The target was a histidine kinase from Alphaproteobacteria.

Target sequence: MLLGDLISVLLAPYDEKGASVRIRVSVPKMNVGERSSTALALVIHELATNSAKYGAFSVSSGTLDVSCNAHEDEVVVMWTERGGPPVVAPTKLEGFGSKMVHRSMASQLGGTIAFDWSDEGVVVALRMSRNSLAL

Starting minibinder: MKLSPEEKFIALVELFEGMAKEAFKIFYEIYEDEYDDEDGYELMEDFKEYLIDMLIDFFSEYYDIIGKFDKKAQKEFYEFMLRVFEEIFEKFQ

Backbone model:
């Protein structure tokens, strides 16, 4: 499955209501393995549902940009939310959901997830092993 | 490069099954790391709540979309989700 198709399928519910330029996906054509597709789906679904509850998808003015930089050994997907309500860093980490996302990134994608909270919105960096994405 | 409605349905079913299996795998890893009698019960309840919420959210987001294009596929998606939900409950027994 192509990375762009995976992301687009998972974000479809949030794009069709917005109509115009609410979600932009700019990622290279690259294959994602069956195992890594499952792990990415879990992570992306969690990010999208959090955005619908607290972030850019909770308001009509919100936007999402998903971009990707692919290097020799590493792929970095950037999830950038803008135009949403003021972001409050979760002082109460969502219990199991947060653990699930961090472990899925580490164990299945050979990488890490990092959050940068700001008044303009959250920026999430998904750093993944190129070899793990092929699986 | 746009997926057909049928291709989207197949992808959604496969991704949902995969996400549920991934969640179970990670749960067992956390359980092995952090288990005791009382903490184990709370961890099991937290996981159950998370998994139920994930299923409901996923189902709700895609059910209406599928129905706009194919009501027969919408019915099949509902029945499939019920089957997956039942399998999950059996594993918590």
């Amino acid at each position: 499955m192509l990375l762009g198709d995976l992301i687009s399928v998972l974000l479809a519910p949030y794009d069709e209501k917005g109509a115009s330029v609410r979600i932009r996906v700019s990622v290279p054509k690259m294959n994602v393995g069956e195992r890594s597709s499952t792990a990415l789906a879990l992570v992306i679904h969690e990010l999208a549902t959090n955005s619908a509850k607290y972030g850019a998808f909770s308001v009509s003015s919100g936007t999402l940009d998903v971009s990707c930089n692919a290097h020799e050994d590493e792929v970095v997907v950037m999830w950038t939310e803008r135009g949403g309500p003021p972001v409050v860093a979760p002082t109460k980490l969502e219990g199991f959901g947060s653990k699930m996302v961090h472990r899925s990134m580490a164990s299945q994608l050979g990488g890490t997830i990092a959050f940068d909270w700001s008044d303009e919105g959250v920026v999430v960096a998904l750093r993944m092993s190129r070899n793990s994405l092929a699986l | 490069m746009k997926l057909s409605p049928e291709e989207k349905f197949i992808a959604l079913v496969e991704l949902f099954e995969g996400m549920a299996k991934e969640a179970f795998k990670i749960f067992y890893e956390i359980y092995e790391d952090e288990y005791d009698d009382e903490d184990g019960y709370e961890l099991m309840e937290d996981f159950k709540e998370y998994l139920i919420d994930m299923l409901i959210d996923f189902f709700s987001e895609y059910y209406d979309i599928i129905g706009k294009f194919d009501k027969k596929a919408q019915k099949e998606f509902y029945e499939f989700m019920l089957r997956v939900f039942e399998e999950i409950f059996e594993k918590f027994q």

All structures here were computed, and every effect on binding is a judgment drawn from how a modelled interface scored, not a measurement.

The first variant was L15W+Y50I. L15, in the binder's first helix, lay against target L6, L10 and A41; Y50, in its second, hydrogen-bonded to target E46 and rested on F96, G97 and M100. The pair was predicted to be severely damaging. No reliable binding pose emerged. Tryptophan may have been too bulky, and isoleucine lacks tyrosine's ring and hydroxyl, but either replacement could have been responsible.

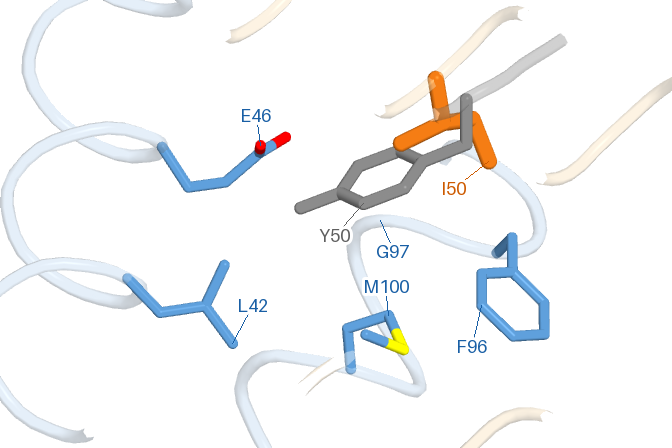
Y50I, overlaid on the earlier pose, near target E46, F96 and M100, with the old side chain gray, the new one orange and target residues blue. In every panel, a dashed line is a polar contact in that particular model; only those that persist from model to model count as bonds in the text.

E61F+I65K altered two second-helix positions: E61 touched target P13 and Y14, while I65 only grazed A12 and E16. The predicted effect was neutral, so the starting design remained the template. F61 kept P13, K65 found no stable partner, and binder Y50 lost its hydrogen bond to target E46. An aromatic ring at this edge apparently offered little.

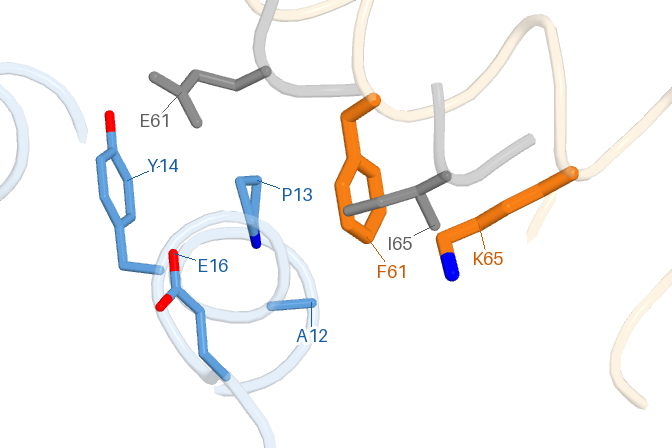
E61F+I65K beside target A12, P13, Y14 and E16.

In F47M+E61Y, position 61 changed along with F47, a second-helix residue lying against target F96. Both replacements together were predicted to be tolerated, without gain. M47 still met F96, and Y61 spread over target A12, P13 and E16. Methionine could probably supply the nonpolar surface that the ring had provided.

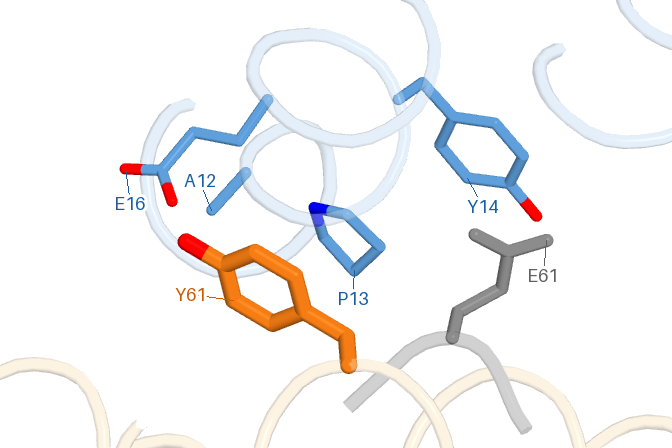
E61Y with target A12, P13, Y14 and E16.

I26V+I30V shortened two first-helix side chains, I26 touching target M100, R103 and S104, and I30 touching K99 and R103. Predicted binding was essentially unchanged. V26 no longer reached S104, but the valines kept the other contacts, suggesting that smaller hydrophobic groups sufficed.

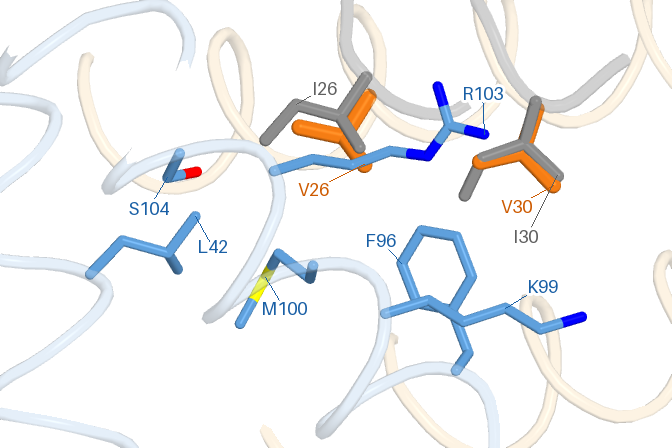
I26V+I30V facing target K99, M100, R103 and S104.

The same isoleucines, along the target's K99–S104 stretch, were exchanged in I26L+I30M. This was also predicted to be neutral. L26 preserved the old contacts, and M30 added target F96. The surface, formed partly by the aliphatic stems of lysine and arginine, seemed to accept several nonpolar shapes.

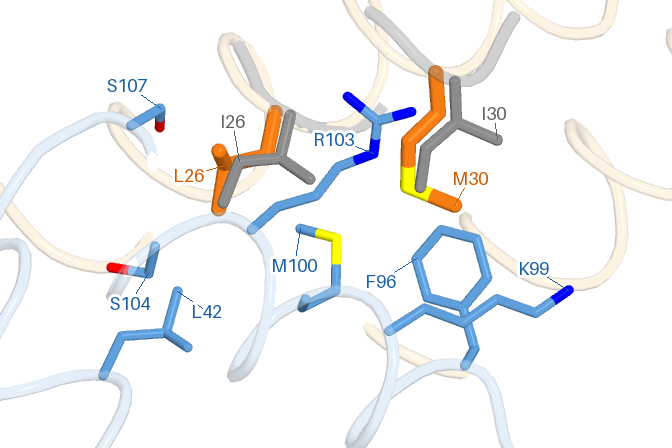
I26L+I30M near target F96, K99, M100, R103 and S104.

D57S trimmed a second-helix aspartate that leaned on target T49. The replacement was predicted to be tolerated. Serine only brushed target H45 and T49, so the aspartate was probably contributing little in this template.

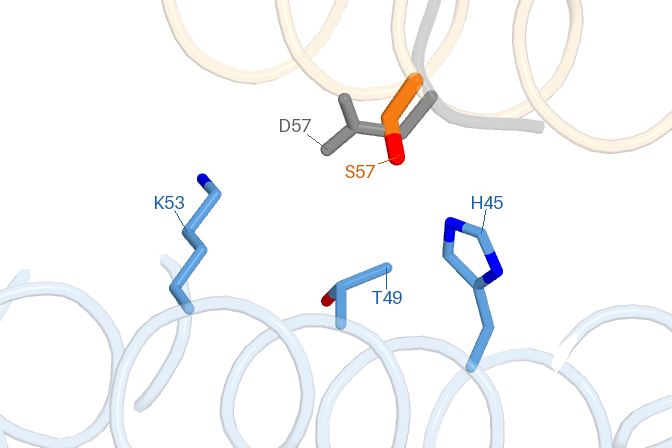
D57S near target H45, T49 and K53.

I26M+I30E returned to the isoleucines flanking target R103. The combination was predicted to weaken binding. M26 retained its predecessor's partners, but E30 lost target K99 and scarcely reached R103, and binder D33 lost its salt bridge to that arginine. An acid might look attractive beside these basic residues, yet nonpolar contact with their stems probably mattered more, although I30E was not tested alone.

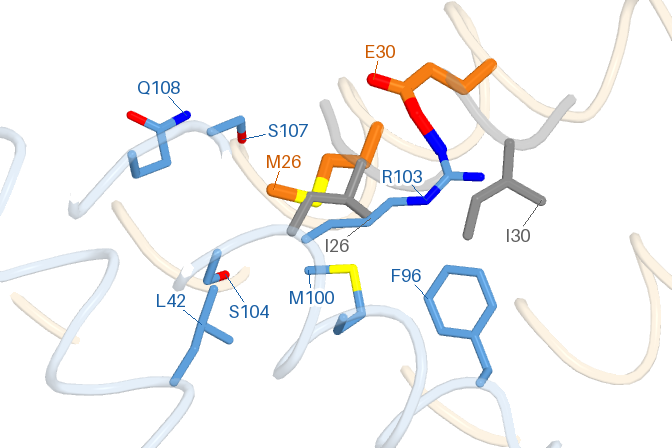
I26M+I30E with target M100, R103 and S104.

M19V+E61D shortened M19, which extended from the first helix to target A41, L42 and H45, and E61, beside target P13 and Y14. Predicted to be beneficial, this variant became the template. V19 met target T38 and L42, while D61 only skimmed A12 and P13. Binder M54 and D57 now contacted target H45, and E29 formed a salt bridge with R103; binder E22 lost target L42, S104 and Q108. Smaller side chains may have let the helices settle differently, but neither replacement could be credited separately.

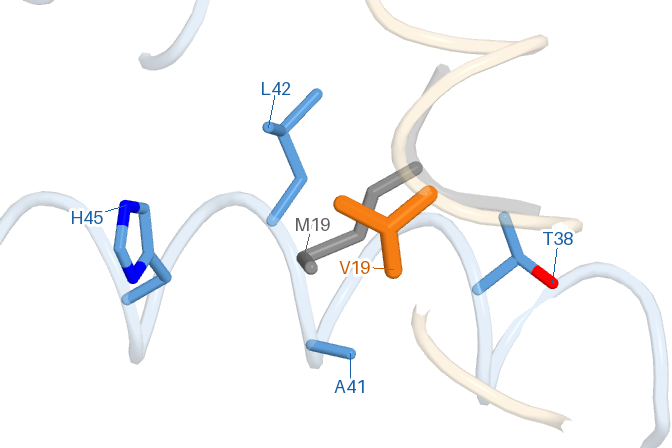
M19V among target T38, A41, L42 and H45.

E22L replaced that first-helix glutamate, which now touched only target T38. The single replacement was predicted to strengthen binding and was carried forward. Leucine contacted target T38, A39, L42 and Q108, while binder L43 and D46 gained contact with target F96. A hydrophobic side chain probably suited this largely nonpolar patch better than a carboxylate, which is costly to shield from water without a bonding partner.

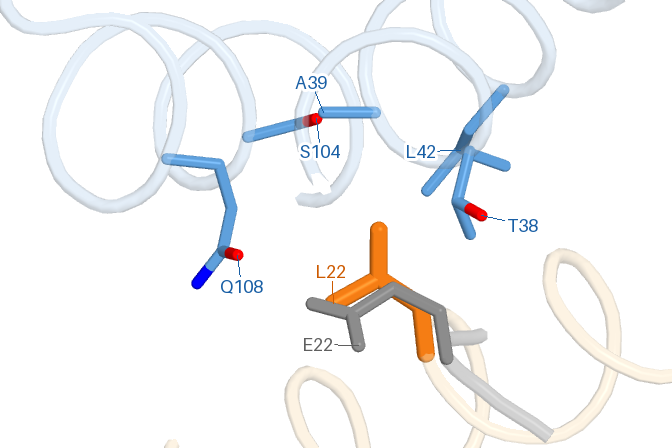
E22L with target T38, A39, L42 and Q108.

F27W+M54T changed F27, on the first helix against target F96, and M54, on the second against target H45. The prediction was deleterious. Each new residue kept its partner, but binder L43 lost target F96 and binder V19 lost T38. The larger ring may have disturbed the cluster around F96, or threonine may have covered H45 less well.

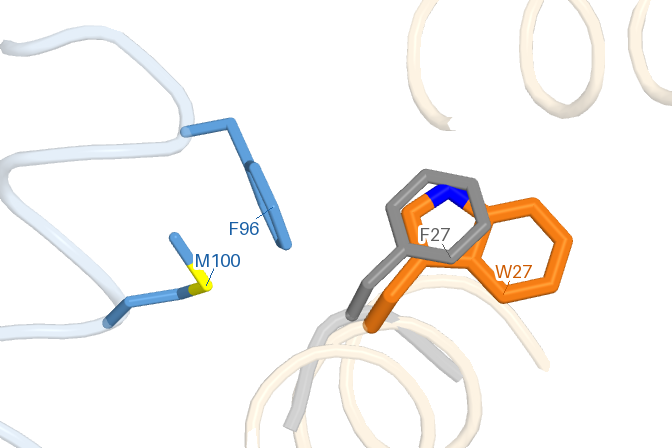
F27W beside target F96 and M100.

M54T+D61W again replaced the methionine on target H45, now together with the aspartate on target P13. This too was predicted to be damaging. W61 contacted P13 and hydrogen-bonded to target Y14, whereas T54 nearly lost H45. Since aromatic residues at 61 had been tolerated earlier, suspicion fell on the shared M54T, though it was never isolated.

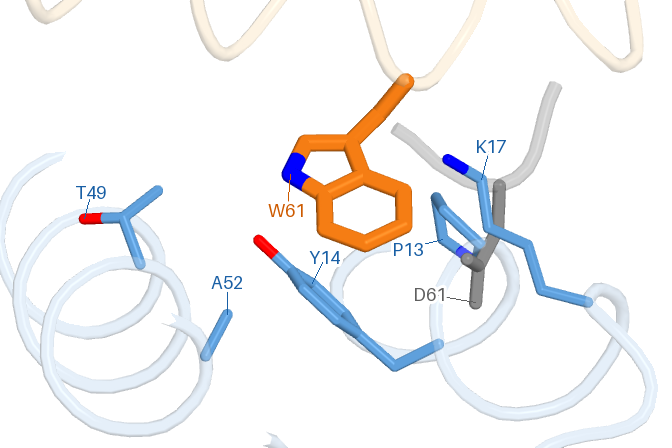
D61W near target P13 and Y14, with the old binder overlaid on the new pose.

K8Y+L22M involved two first-helix residues, K8 against target V9 and L22 on the patch of T38, A39, L42 and Q108. Binding was predicted to weaken. Y8 hydrogen-bonded to the backbone of V9 and reached target A12. M22 gave up L42 for target R35, and binder K25 came close to that arginine. A poorer hydrophobic fit and repulsion between positive charges could have outweighed the new bond.

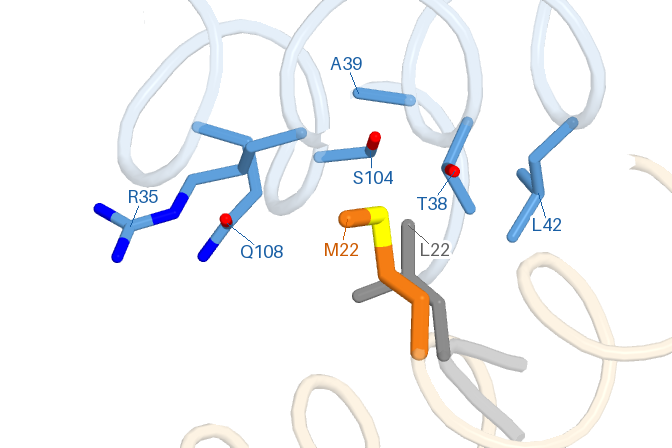
L22M with target R35, T38, A39, L42 and Q108.

G18A+I26L changed a first-helix glycine that hardly reached target T38, and the isoleucine on target M100, R103 and S104. The pair was predicted to be advantageous and became the new template. A18 settled against T38, L26 kept the same partners, and binder L15 gained target A41. Alanine adds a methyl group and favors helices more than glycine does, making it a plausible source of the gain, though the leucine may also have helped.

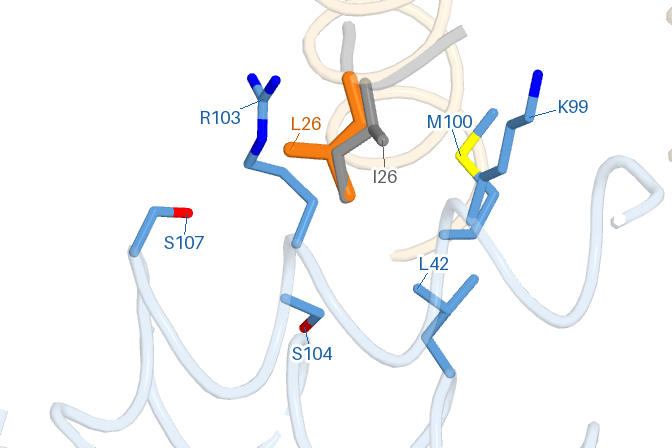
I26L facing target M100, R103 and S104.

M1S+Q93S altered the binder's two ends, neither in steady contact with the target. The variant was predicted to be deleterious. The serines stayed clear of the target as well, and although binder E29 lost its salt bridge to target R103, D33 gained one. The contacts offered no clear explanation.

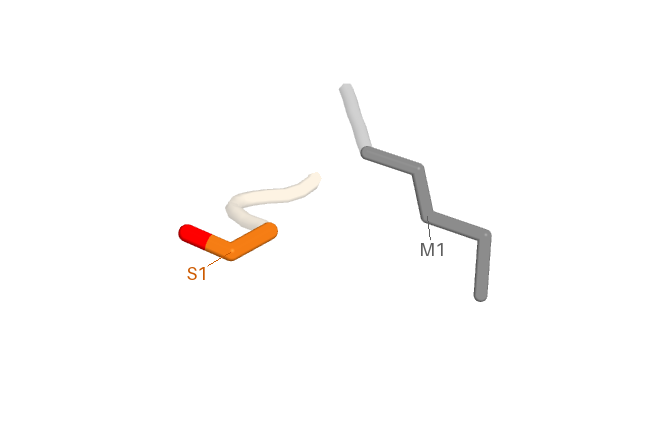
M1S, with no target residue close enough to be drawn.

L3Y+A23T combined a loop residue lacking stable target contact with a first-helix alanine that grazed target L42 and M100. Weaker binding was predicted. Y3 found no partner, T23 pressed against M100, and binder D57 lost target H45. The β-branched, polar threonine may have suited this helical position beside nonpolar residues poorly, despite its added contact.

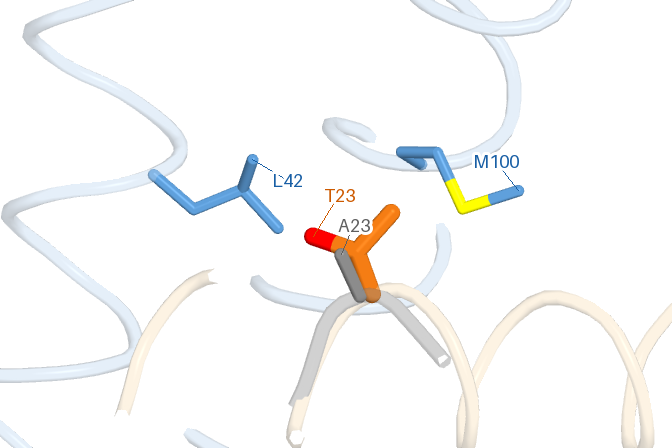
A23T beside target L42 and M100.

A23T+D57E paired the same replacement near target M100 with a lengthening of D57, which lay on target H45. This was predicted to be strongly deleterious. T23 again met M100, while E57 left H45 for target T49 and a salt bridge with K53. The larger penalty than with L3Y+A23T pointed toward D57E, though the contacts did not explain its size; the new salt bridge evidently did not compensate.

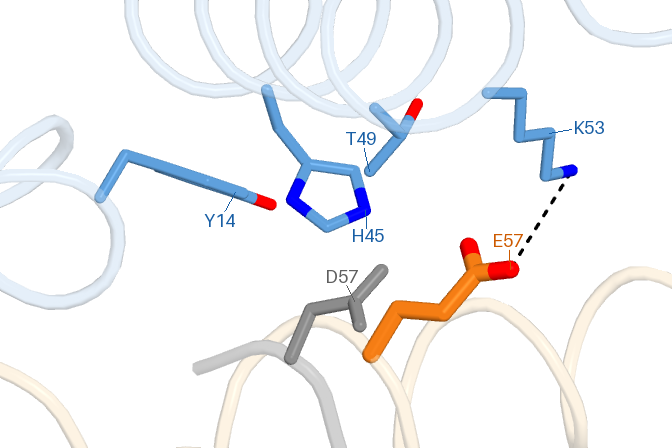
D57E with target H45, T49 and K53.

I30M on its own replaced the isoleucine against target K99 and R103. It was predicted to be damaging. Methionine kept both and added target M100, while binder Y50 lost target G97. Because L26 and M30 together had been neutral in the starting background, the cost probably depended on how the altered template sat against the target.

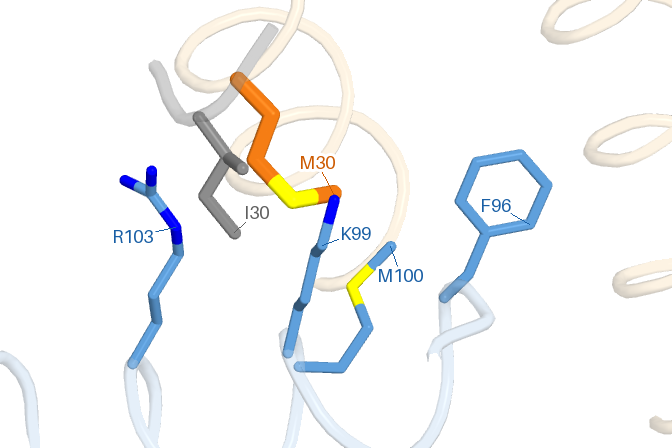
I30M near target K99, M100 and R103.

D33E+M54K changed D33, a first-helix residue then without a steady partner, and M54 on target H45. The variant was predicted to weaken binding. E33 formed a salt bridge with target R103, and K54 formed one with target E46 and a hydrogen bond to T49. However, H45 lost binder residues 54 and 57, and binder Y50 lost E46. Lysine probably displaced the tyrosine from its partner, trading established contacts for less useful polar ones.

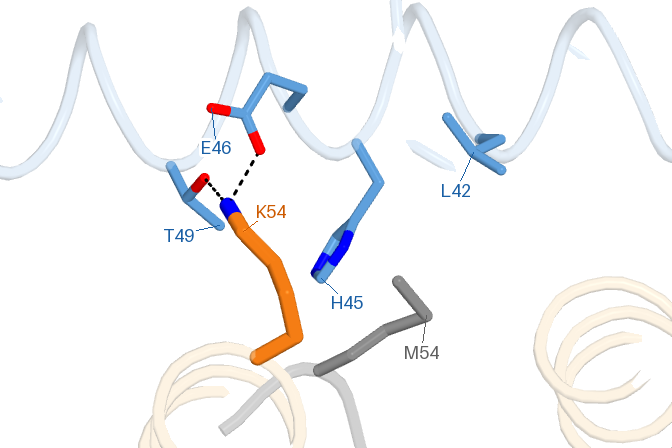
M54K among target H45, E46 and T49.

The best design overall was therefore G18A+M19V+E22L+I26L+E61D, with a confidently modelled interface and predicted binding far better than at the start.

Final sequence: MKLSPEEKFIALVELFEAVAKLAFKLFYEIYEDEYDDEDGYELMEDFKEYLIDMLIDFFSDYYDIIGKFDKKAQKEFYEFMLRVFEEIFEKFQ

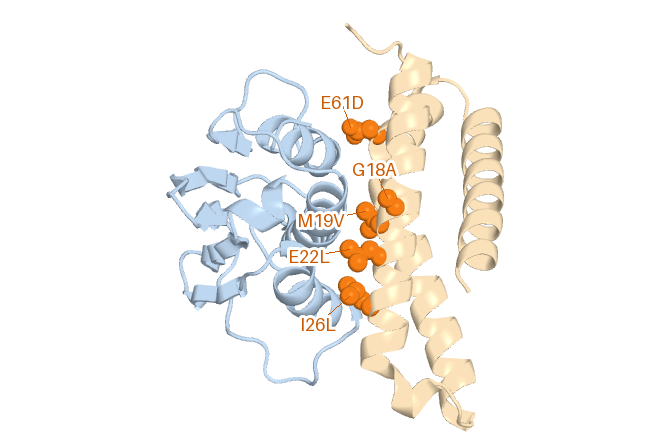
The final complex, with the target pale blue, the binder pale orange and the side chains that differ from the start as orange spheres.

For this target, the predictions favored a mostly hydrophobic face across two binder helices. On the first, compact A18 and V19 and the larger L22 covered the target patch around T38, A39 and L42, with L15 beside A41; leucine in place of glutamate at 22 was the one gain traced to a single replacement. Binder positions 26 and 30 suited aliphatic side chains along target K99, M100, R103 and S104, finally leucine and isoleucine, with E29 pairing with R103. Target F96 was surrounded by binder F27, Y31, L43, D46, F47 and Y50, the last also hydrogen-bonding to target E46. Target H45 was covered by binder M54, D57 and F58, while aromatic residues at 61 brought no predicted gain.

The predictions disfavored methionine at 30 in the final background. With less certainty, since the replacements came in pairs, they argued against tryptophan at 15 or 27, losing Y50, methionine at 22, threonine at 23, polar residues at 54, and glutamate at 30 or 57. Added salt bridges and hydrogen bonds repeatedly failed to improve predicted binding, whereas well-fitted nonpolar contact accompanied each gain.